Interviewer: This site on cytochrome C features the histidine of a heme-binding motif. Here are the sequences.

Target: MTAVHAQDQHAQHPTSDHDARVVLELTSSERVMILEEMRMFLTGVQKMTGALGQQDMPAVAEAARDMGQKMVHEVPPALRAKLPMEFRQLGFSVHRDFDQIALDADSLKDVSYSLGQLSATLQKCVACHATYQIQTPALNARH

Starting minibinder: VASFFDLEGLSPRQILRFLSFDLELIINSDYPDDETFWRFFTAMTQLLQLARKRRKEEEEEEED

Computed backbone of the complex, before any changes:
């Protein structure tokens, strides 16, 4: 029963067989590097949302700046080779967005404007996660 | 289901404080996998859009 491959022809299903997410096959250490960057984003967003709730616009700018170009780090060549150009371009765009948020938060001091920018930037995060998934080769299906 | 946790009744400030507190707990407790990040970013986007909408309504009332 485990060796059945009835998908030799594509069995069309109405749910999800037309668009599969792109798999990023990462080692355990490479996965940790990516997830650590995602954790740094969560840390910065946590600080931004707290500051926005206090209407502390200098603190909003500081938190956003920390997620801009300052956050960009070199990755090992083997990992970089596994990340599609679109993935990398989207990541750079997110960092540029946060630098712009920092500038605008400091100059405009407008909570509603900054909320709009943050929401638009986070939609890029959602889109990336809807397009890519990480798999760590841990188990073979040889049985 | 009744809205026992009426998030739509919360002010923009309260929504942002709730998000900030919950994010801090998750960040410090474990490394979320990519599916957990996806769920958080989606929920955060929705709640931030609600907070922005409420803030704009407040601004419109102030503009008279």
């Amino acid at each position: 029963m485990t060796a059945v491959h009835a998908q030799d022809q594509h069995a069309q299903h109405p749910t999800s067989d037309h668009d599969a997410r792109v798999v990023l096959e990462l080692t355990s250490s490479e996965r940790v590097m990516i997830l650590e960057e995602m954790r740094m984003f969560l840390t910065g967003v946590q600080k931004m949302t707290g500051a926005l709730g206090q209407q502390d616009m200098p603190a909003v700018a500081e938190a956003a700046r920390d997620m801009g170009q300052k956050m960009v780090h070199e990755v090992p060549p083997a990992l970089r080779a596994k990340l599609p150009m679109e993935f990398r371009q989207l990541g750079f765009s997110v960092h540029r967005d946060f630098d712009q948020i920092a500038l605008d938060a400091d100059s405009l001091k407008d909570v509603s404007y900054s909320l709009g920018q943050l929401s638009a930037t986070l939609q890029k995060c959602v889109a990336c996660h809807a397009t890519y998934q990480i798999q760590t080769p841990a188990l073979n299906a040889r049985h | 289901v009744a809205s026992f946790f009426d998030l739509e009744g919360l002010s923009p400030r309260q929504i942002l404080r709730f998000l900030s507190f919950d994010l801090e707990l998750i960040i410090n407790s474990d490394y979320p996998d990519d599916e957990t990040f996806w769920r958080f970013f989606t929920a955060m986007t929705q709640l931030l859009q609600l907070a922005r909408k409420r803030r704009k309504e407040e601004e419109e009332e102030e503009e008279d």

Designer: The binder lays two helices against a largely helical surface. All structures and outcomes are computed, with no experimental confirmation.

Interviewer: Binder L23 touches target V45 and Q46. Is the L23->T variant predicted to hold the target more firmly or less?

Designer: Most likely neither, so leucine stays. Threonine contacts target L42 and Q46, apparently an even trade.

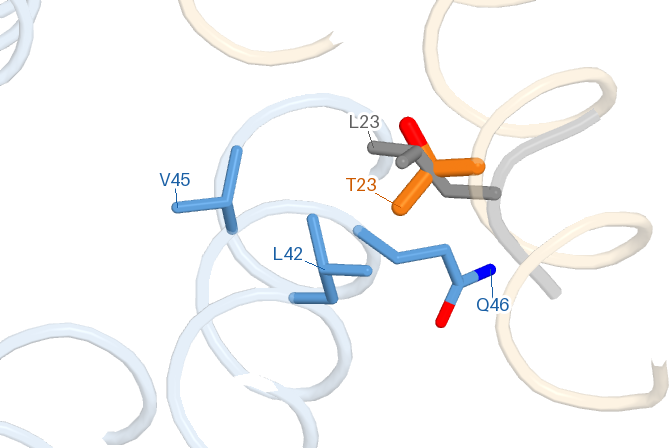
L23->T near target L42, V45 and Q46, with the old side chain gray, the new orange and the target blue. Only one of the repeated predictions is pictured each time, with dashes for its possible hydrogen bonds; the text counts only contacts that most of the models share.

Interviewer: Next is L23->T/D34->P/E35->D/R55->F. D34 hydrogen-bonds to target I134, R55 touches target S112, and E35 has no steady partner. Is the target bound less tightly?

Designer: No, more tightly in the prediction, making this the working design. P34 meets target L35, I134 and H129, D35 pairs with target R21, and F55 covers target V111 and L115. Nonpolar contact and charge pairing may both help.

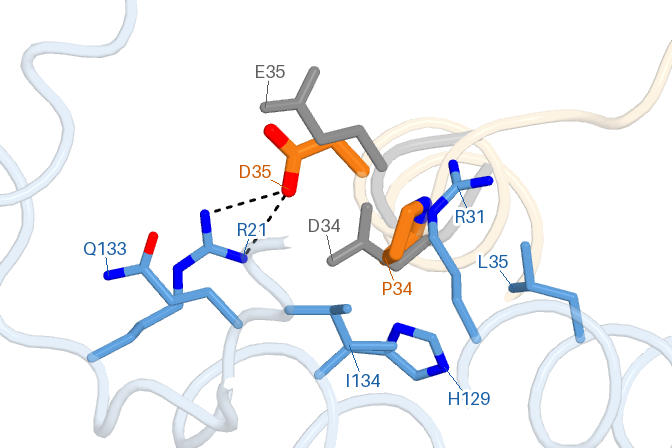
D34->P/E35->D near target R21, L35, H129 and I134.

Interviewer: W38 rests on target H129 and its neighbors, Q49 hydrogen-bonds to target S119, and A51 grazes target L115. Does W38->S/Q49->Y/A51->F tighten or loosen the modelled complex?

Designer: It loosens it greatly, leaving no reliable placement. The added rings may crowd the interface.

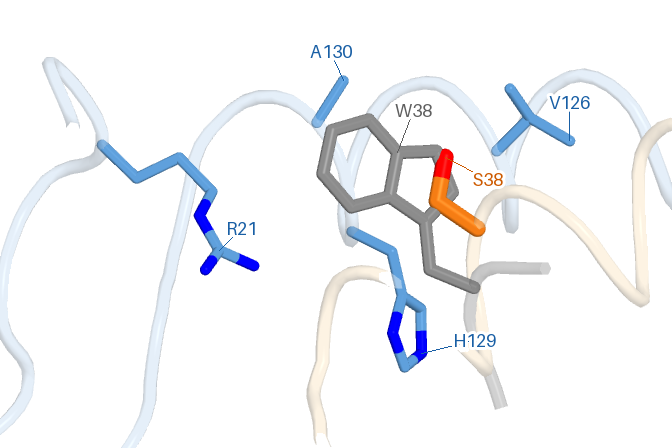
W38->S near target V126, H129 and A130.

Interviewer: L16 touches target L52, I27 target L42, and M44 target V45 and L122. Would L16->M/I27->T/M44->R compromise the hold?

Designer: Likely, and severely; the model cannot settle the complex. Burying arginine among nonpolar residues is one plausible cost.

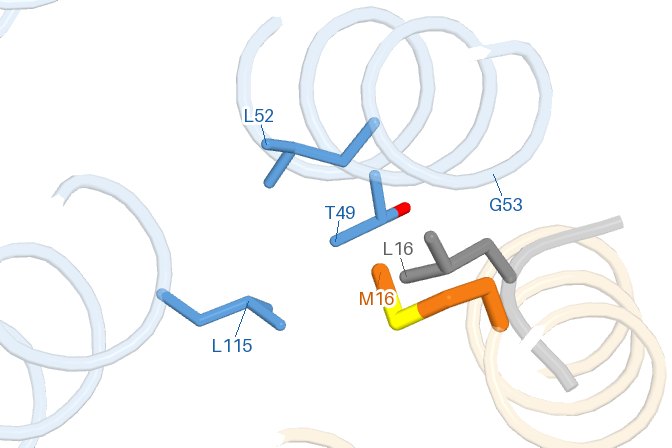
L16->M near target L52, G53 and L115.

Interviewer: D33 skims target R31, D35 pairs with target R21, and R52 hydrogen-bonds to target S112. How does predicted binding fare with D33->G/D35->P/R52->Q?

Designer: Worse, most likely, with an uncertain position. Proline cannot keep the salt bridge, and glutamine may lack arginine's reach.

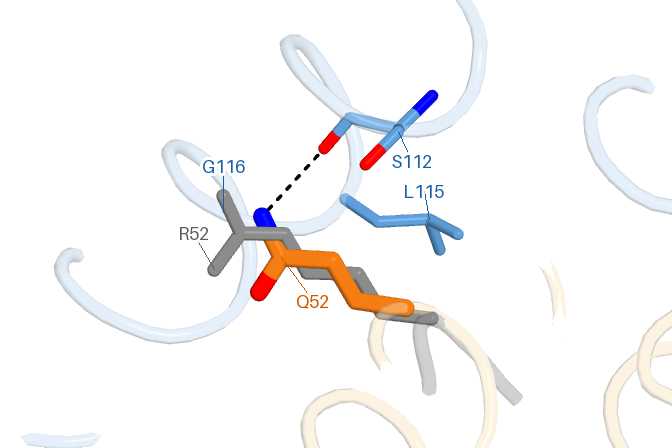
R52->Q near target S112, L115 and G116.

Interviewer: E24 touches target Q46, Y31 target R39, and T45 target Q123. Does E24->L/Y31->P/T45->V weaken binding?

Designer: No, predicted binding strengthens, and all three stay. L24 keeps its partner, P31 makes little contact, and binder V45 adds target L122, plausibly because a methyl suits leucine better than a hydroxyl does.

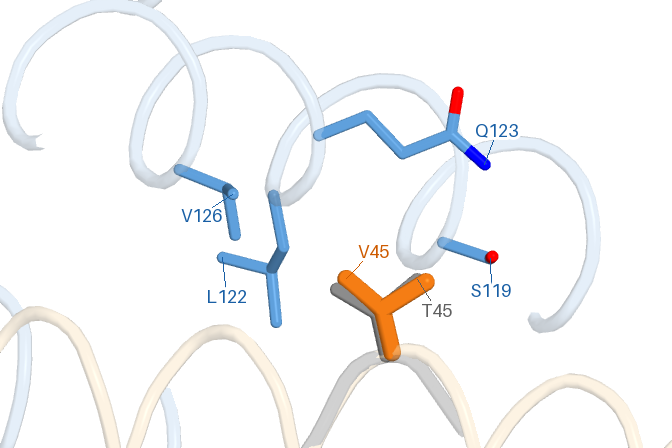
T45->V near target L122 and Q123.

Interviewer: I26 only brushes target R39 and L42. What does I26->F do to the modelled complex?

Designer: It tightens it, and is kept. The ring settles against target L42, probably filling space isoleucine leaves open.

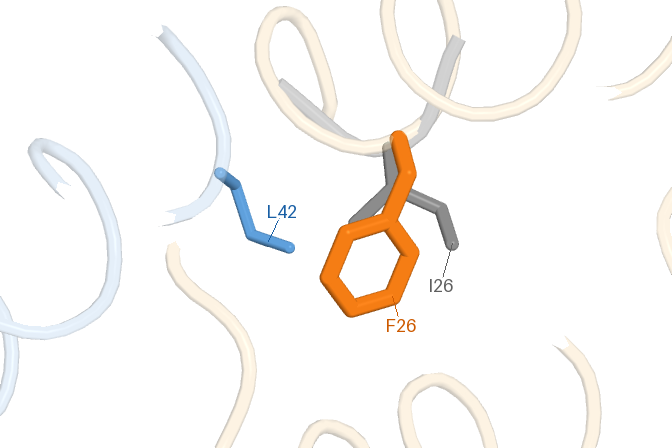
I26->F near target L42.

Interviewer: I27, F41 and M44 all touch target L42, and F41 also reaches target H129. Would I27->V/F41->T/M44->I compromise the hold?

Designer: Unlikely; it is predicted to tighten, so these carry forward. V27 stays on target L42, T41 shifts to target V126, and I44 keeps target V45 and L122. Compact side chains may seat better, though the contacts alone don't explain it.

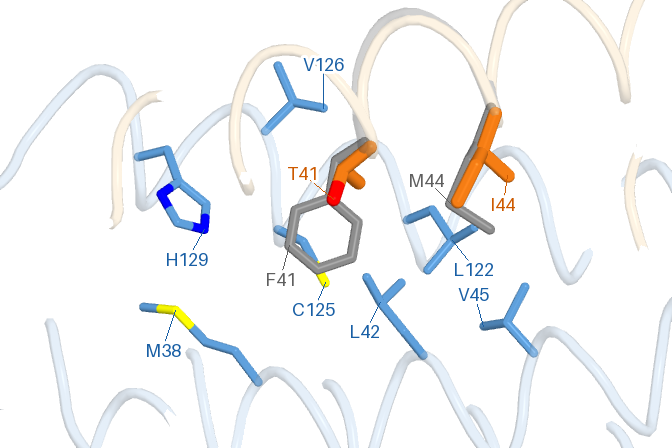
F41->T/M44->I near target L42, V45, L122 and V126.

Interviewer: S20 and R52 hydrogen-bond to target Q46 and S112, while binder V45 and L48 touch target L122 and L118. How does S20->V/V45->I/L48->E/R52->Y fare?

Designer: Far worse, most likely, with no dependable arrangement. Losing serine's hydroxyl and putting charge beside leucine could both hurt.

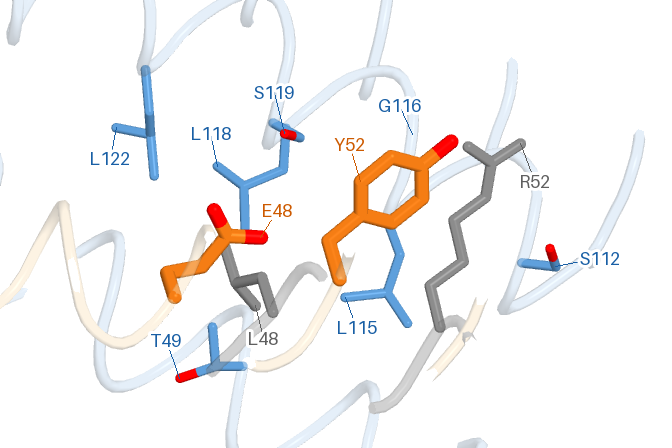
L48->E/R52->Y near target S112, L115 and L118.

Interviewer: R13 hydrogen-bonds to target G53, F37 spans target L35 to L42, and W38 covers target H129. Is binding weaker after R13->K/F37->I/W38->G?

Designer: No, about equal in the model, so the working design stands. K13 touches target Q55, I37 reaches target M38 and H129, and G38 makes scant contact. The tryptophan looks dispensable.

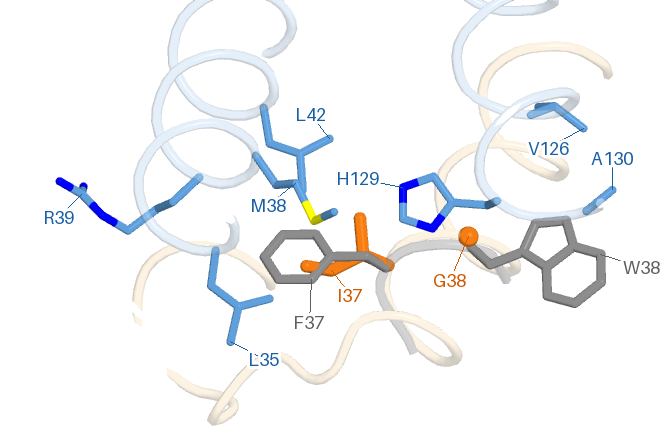
F37->I/W38->G near target M38, L42 and H129.

Interviewer: V27 touches target L42, W38 target H129, L48 target L118, and F55 target V111. Does V27->Q/W38->H/L48->F/F55->Y tighten or loosen things?

Designer: The modelled complex loosens drastically and has no trustworthy geometry. Polarity at 27 or bulk at 48 may be responsible.

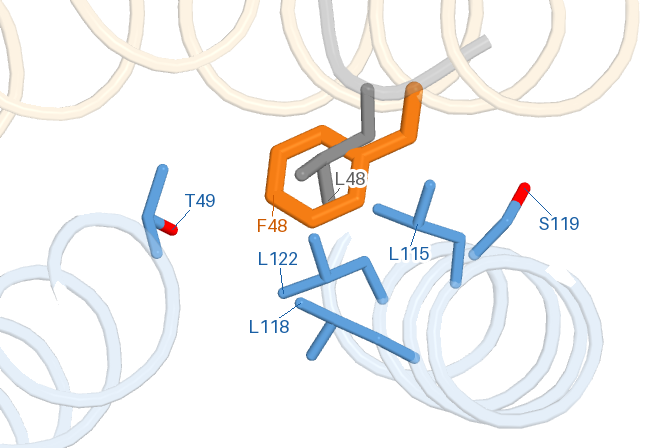
L48->F near target L115, L118 and S119.

Interviewer: P32 grazes target L35 and K56 target S112, with R13 and W38 as before. Would R13->K/P32->D/W38->G/K56->D compromise the hold?

Designer: Unlikely; it is expected to tighten, and all four stay. D32 and the unchanged D30 form salt bridges with target R31 and R39, and D56 hydrogen-bonds to target S112. K13 and G38 hardly make contact and were in a neutral round, which points toward the aspartates.

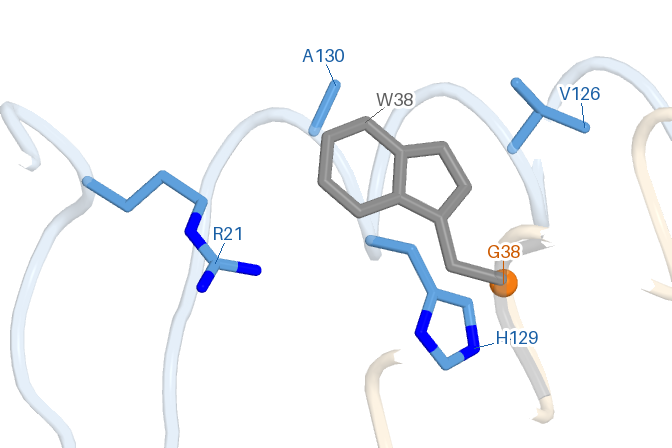
W38->G near target V126, H129 and A130.

Interviewer: F37 still touches target L35, M38, R39 and L42. Does predicted binding rise or fall with F37->I alone?

Designer: Most likely neither, so it is set aside. Isoleucine meets target M38 and H129, apparently an adequate substitute.

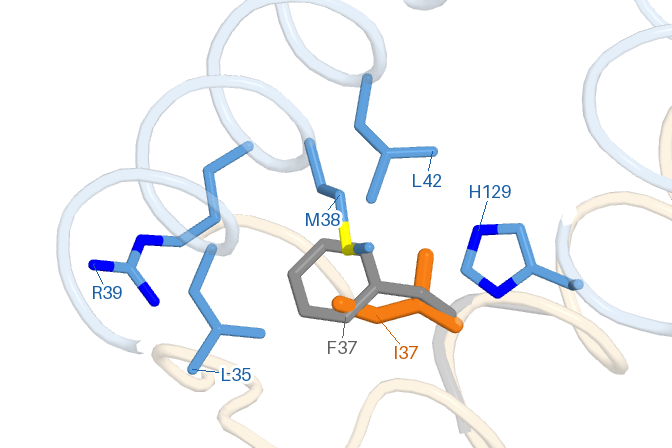
F37->I near target L35, M38, L42 and H129.

Interviewer: P34 touches target L35 and I134, Q49 bonds to target S119, and F55 touches target V111. Is the target held less tightly after P34->K/Q49->Y/F55->S?

Designer: Yes, far less in the prediction, with no convincing placement. Removing nonpolar contacts at both ends of the helix may matter, and Q49->Y has now featured in two large losses.

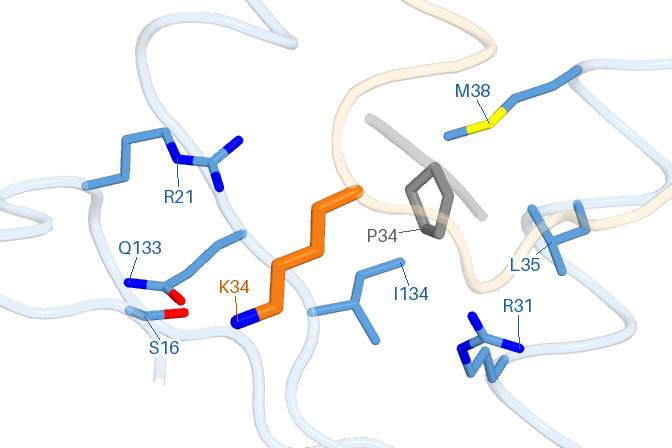
P34->K, overlaid on the earlier pose, near target R31, L35 and I134.

Interviewer: S20 and L24 both contact target Q46, and F55 target V111. What does S20->N/L24->F/F55->W do?

Designer: The modelled hold barely changes, so nothing is kept. N20 still hydrogen-bonds to target Q46, and both rings keep those partners, suggesting room for bulk there.

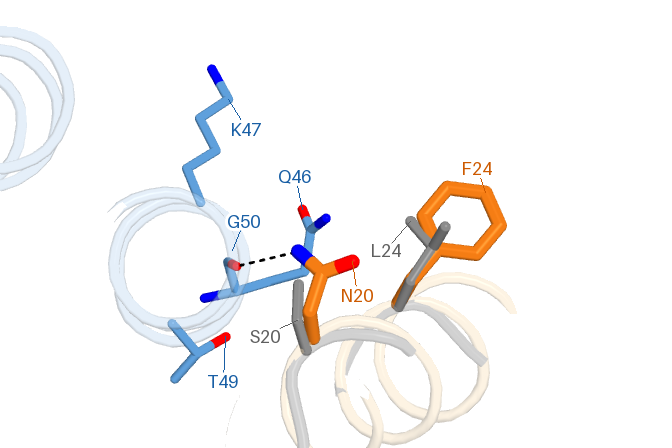
S20->N/L24->F near target Q46, T49 and G50.

Interviewer: Would Q49->K, replacing the hydrogen-bond partner of target S119, compromise the hold?

Designer: Unlikely; the predicted hold stays about the same, and glutamine remains. Lysine only skims target S119 and Q123, so that bond seems expendable.

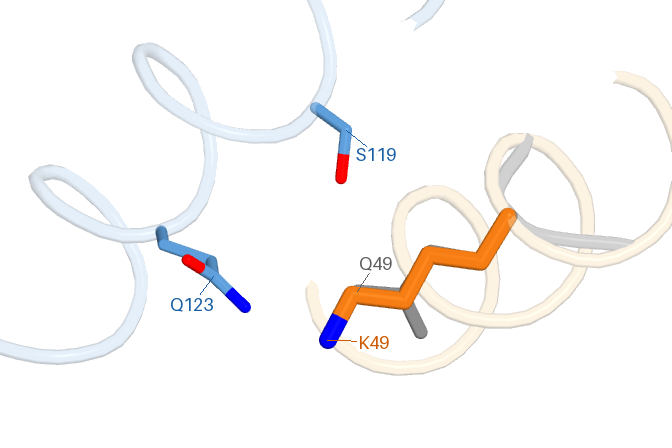
Q49->K near target S119 and Q123.

Interviewer: G38 brushes target H129, T42 brushes target V126, and D56 bonds to target S112. How does predicted binding turn out with G38->Q/T42->L/D56->N?

Designer: Much worse, most likely. Q38 touches target H129, L42 of the binder adds little, and N56 keeps its bond. P34 loses its backbone bond to target H129, but the contacts hardly explain so large a drop.

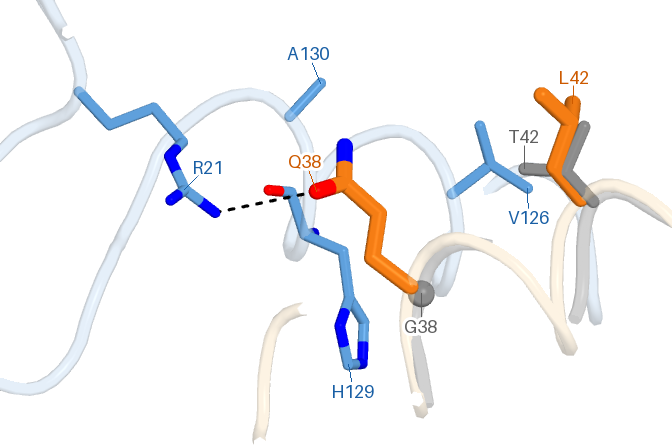
G38->Q/T42->L near target V126 and H129.

Interviewer: R17 and D64 have no steady partners, and F37 still lies on target M38. Does R17->D/F37->I/D64->Q weaken binding?

Designer: No, predicted binding strengthens, and the mutations stay. I37 meets target M38 and H129, D17 grazes target G50, G53 and Q54, and S20 regains a bond to target G50. Q64 touches nothing steadily. Since F37->I alone is neutral, D17 may help seat the first helix.

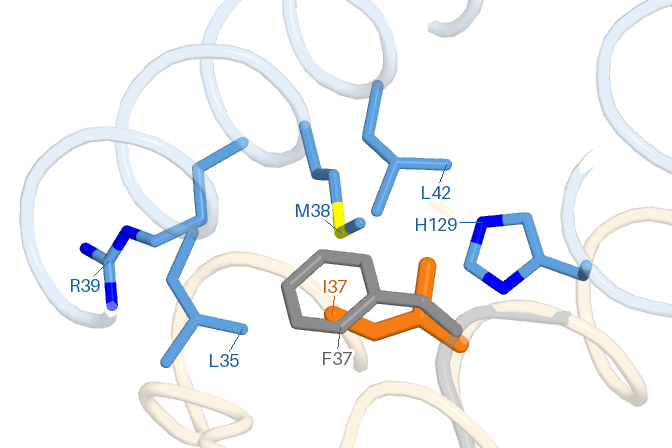
F37->I near target M38, L42 and H129.

Interviewer: Which design is best overall?

Designer: That last one, predicted to bind far better than the start, with a confident interface: VASFFDLEGLSPKQILDFLSFDTLLFVNSDPDDPDTIGRFTTAIVQLLQLARKRFDEEEEEEEQ

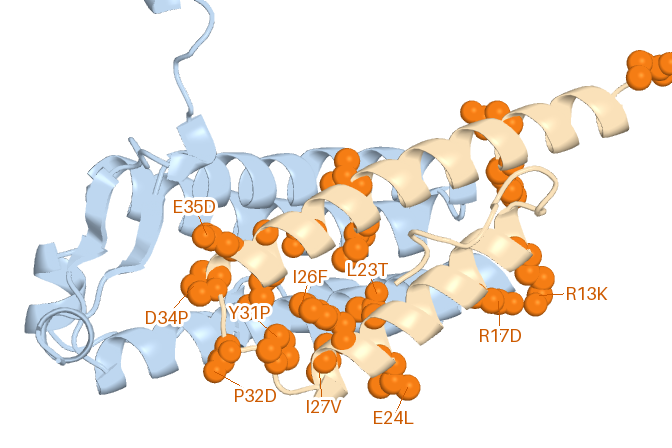
The final complex, target pale blue and binder pale orange, with changed side chains as orange spheres.

Interviewer: What does this target want from a binder?

Designer: The predictions favor a nonpolar core: binder F26 and V27 on target L42, I44 and V45 on target L122, and L48 on target L118, flanked by L16, P34 and a ring at 55. Around it they favor a small hydrogen-bonding residue at 20, arginine at 52 and aspartate at 56 for target S112, and aspartates at 30, 32 and 35 near the target's arginines. Position 37 takes phenylalanine or isoleucine, and 38 needs no side chain. They disfavor charge at 44 or 48, polar residues at 27 and tyrosine at 49, though each of those warnings rests on combined mutations.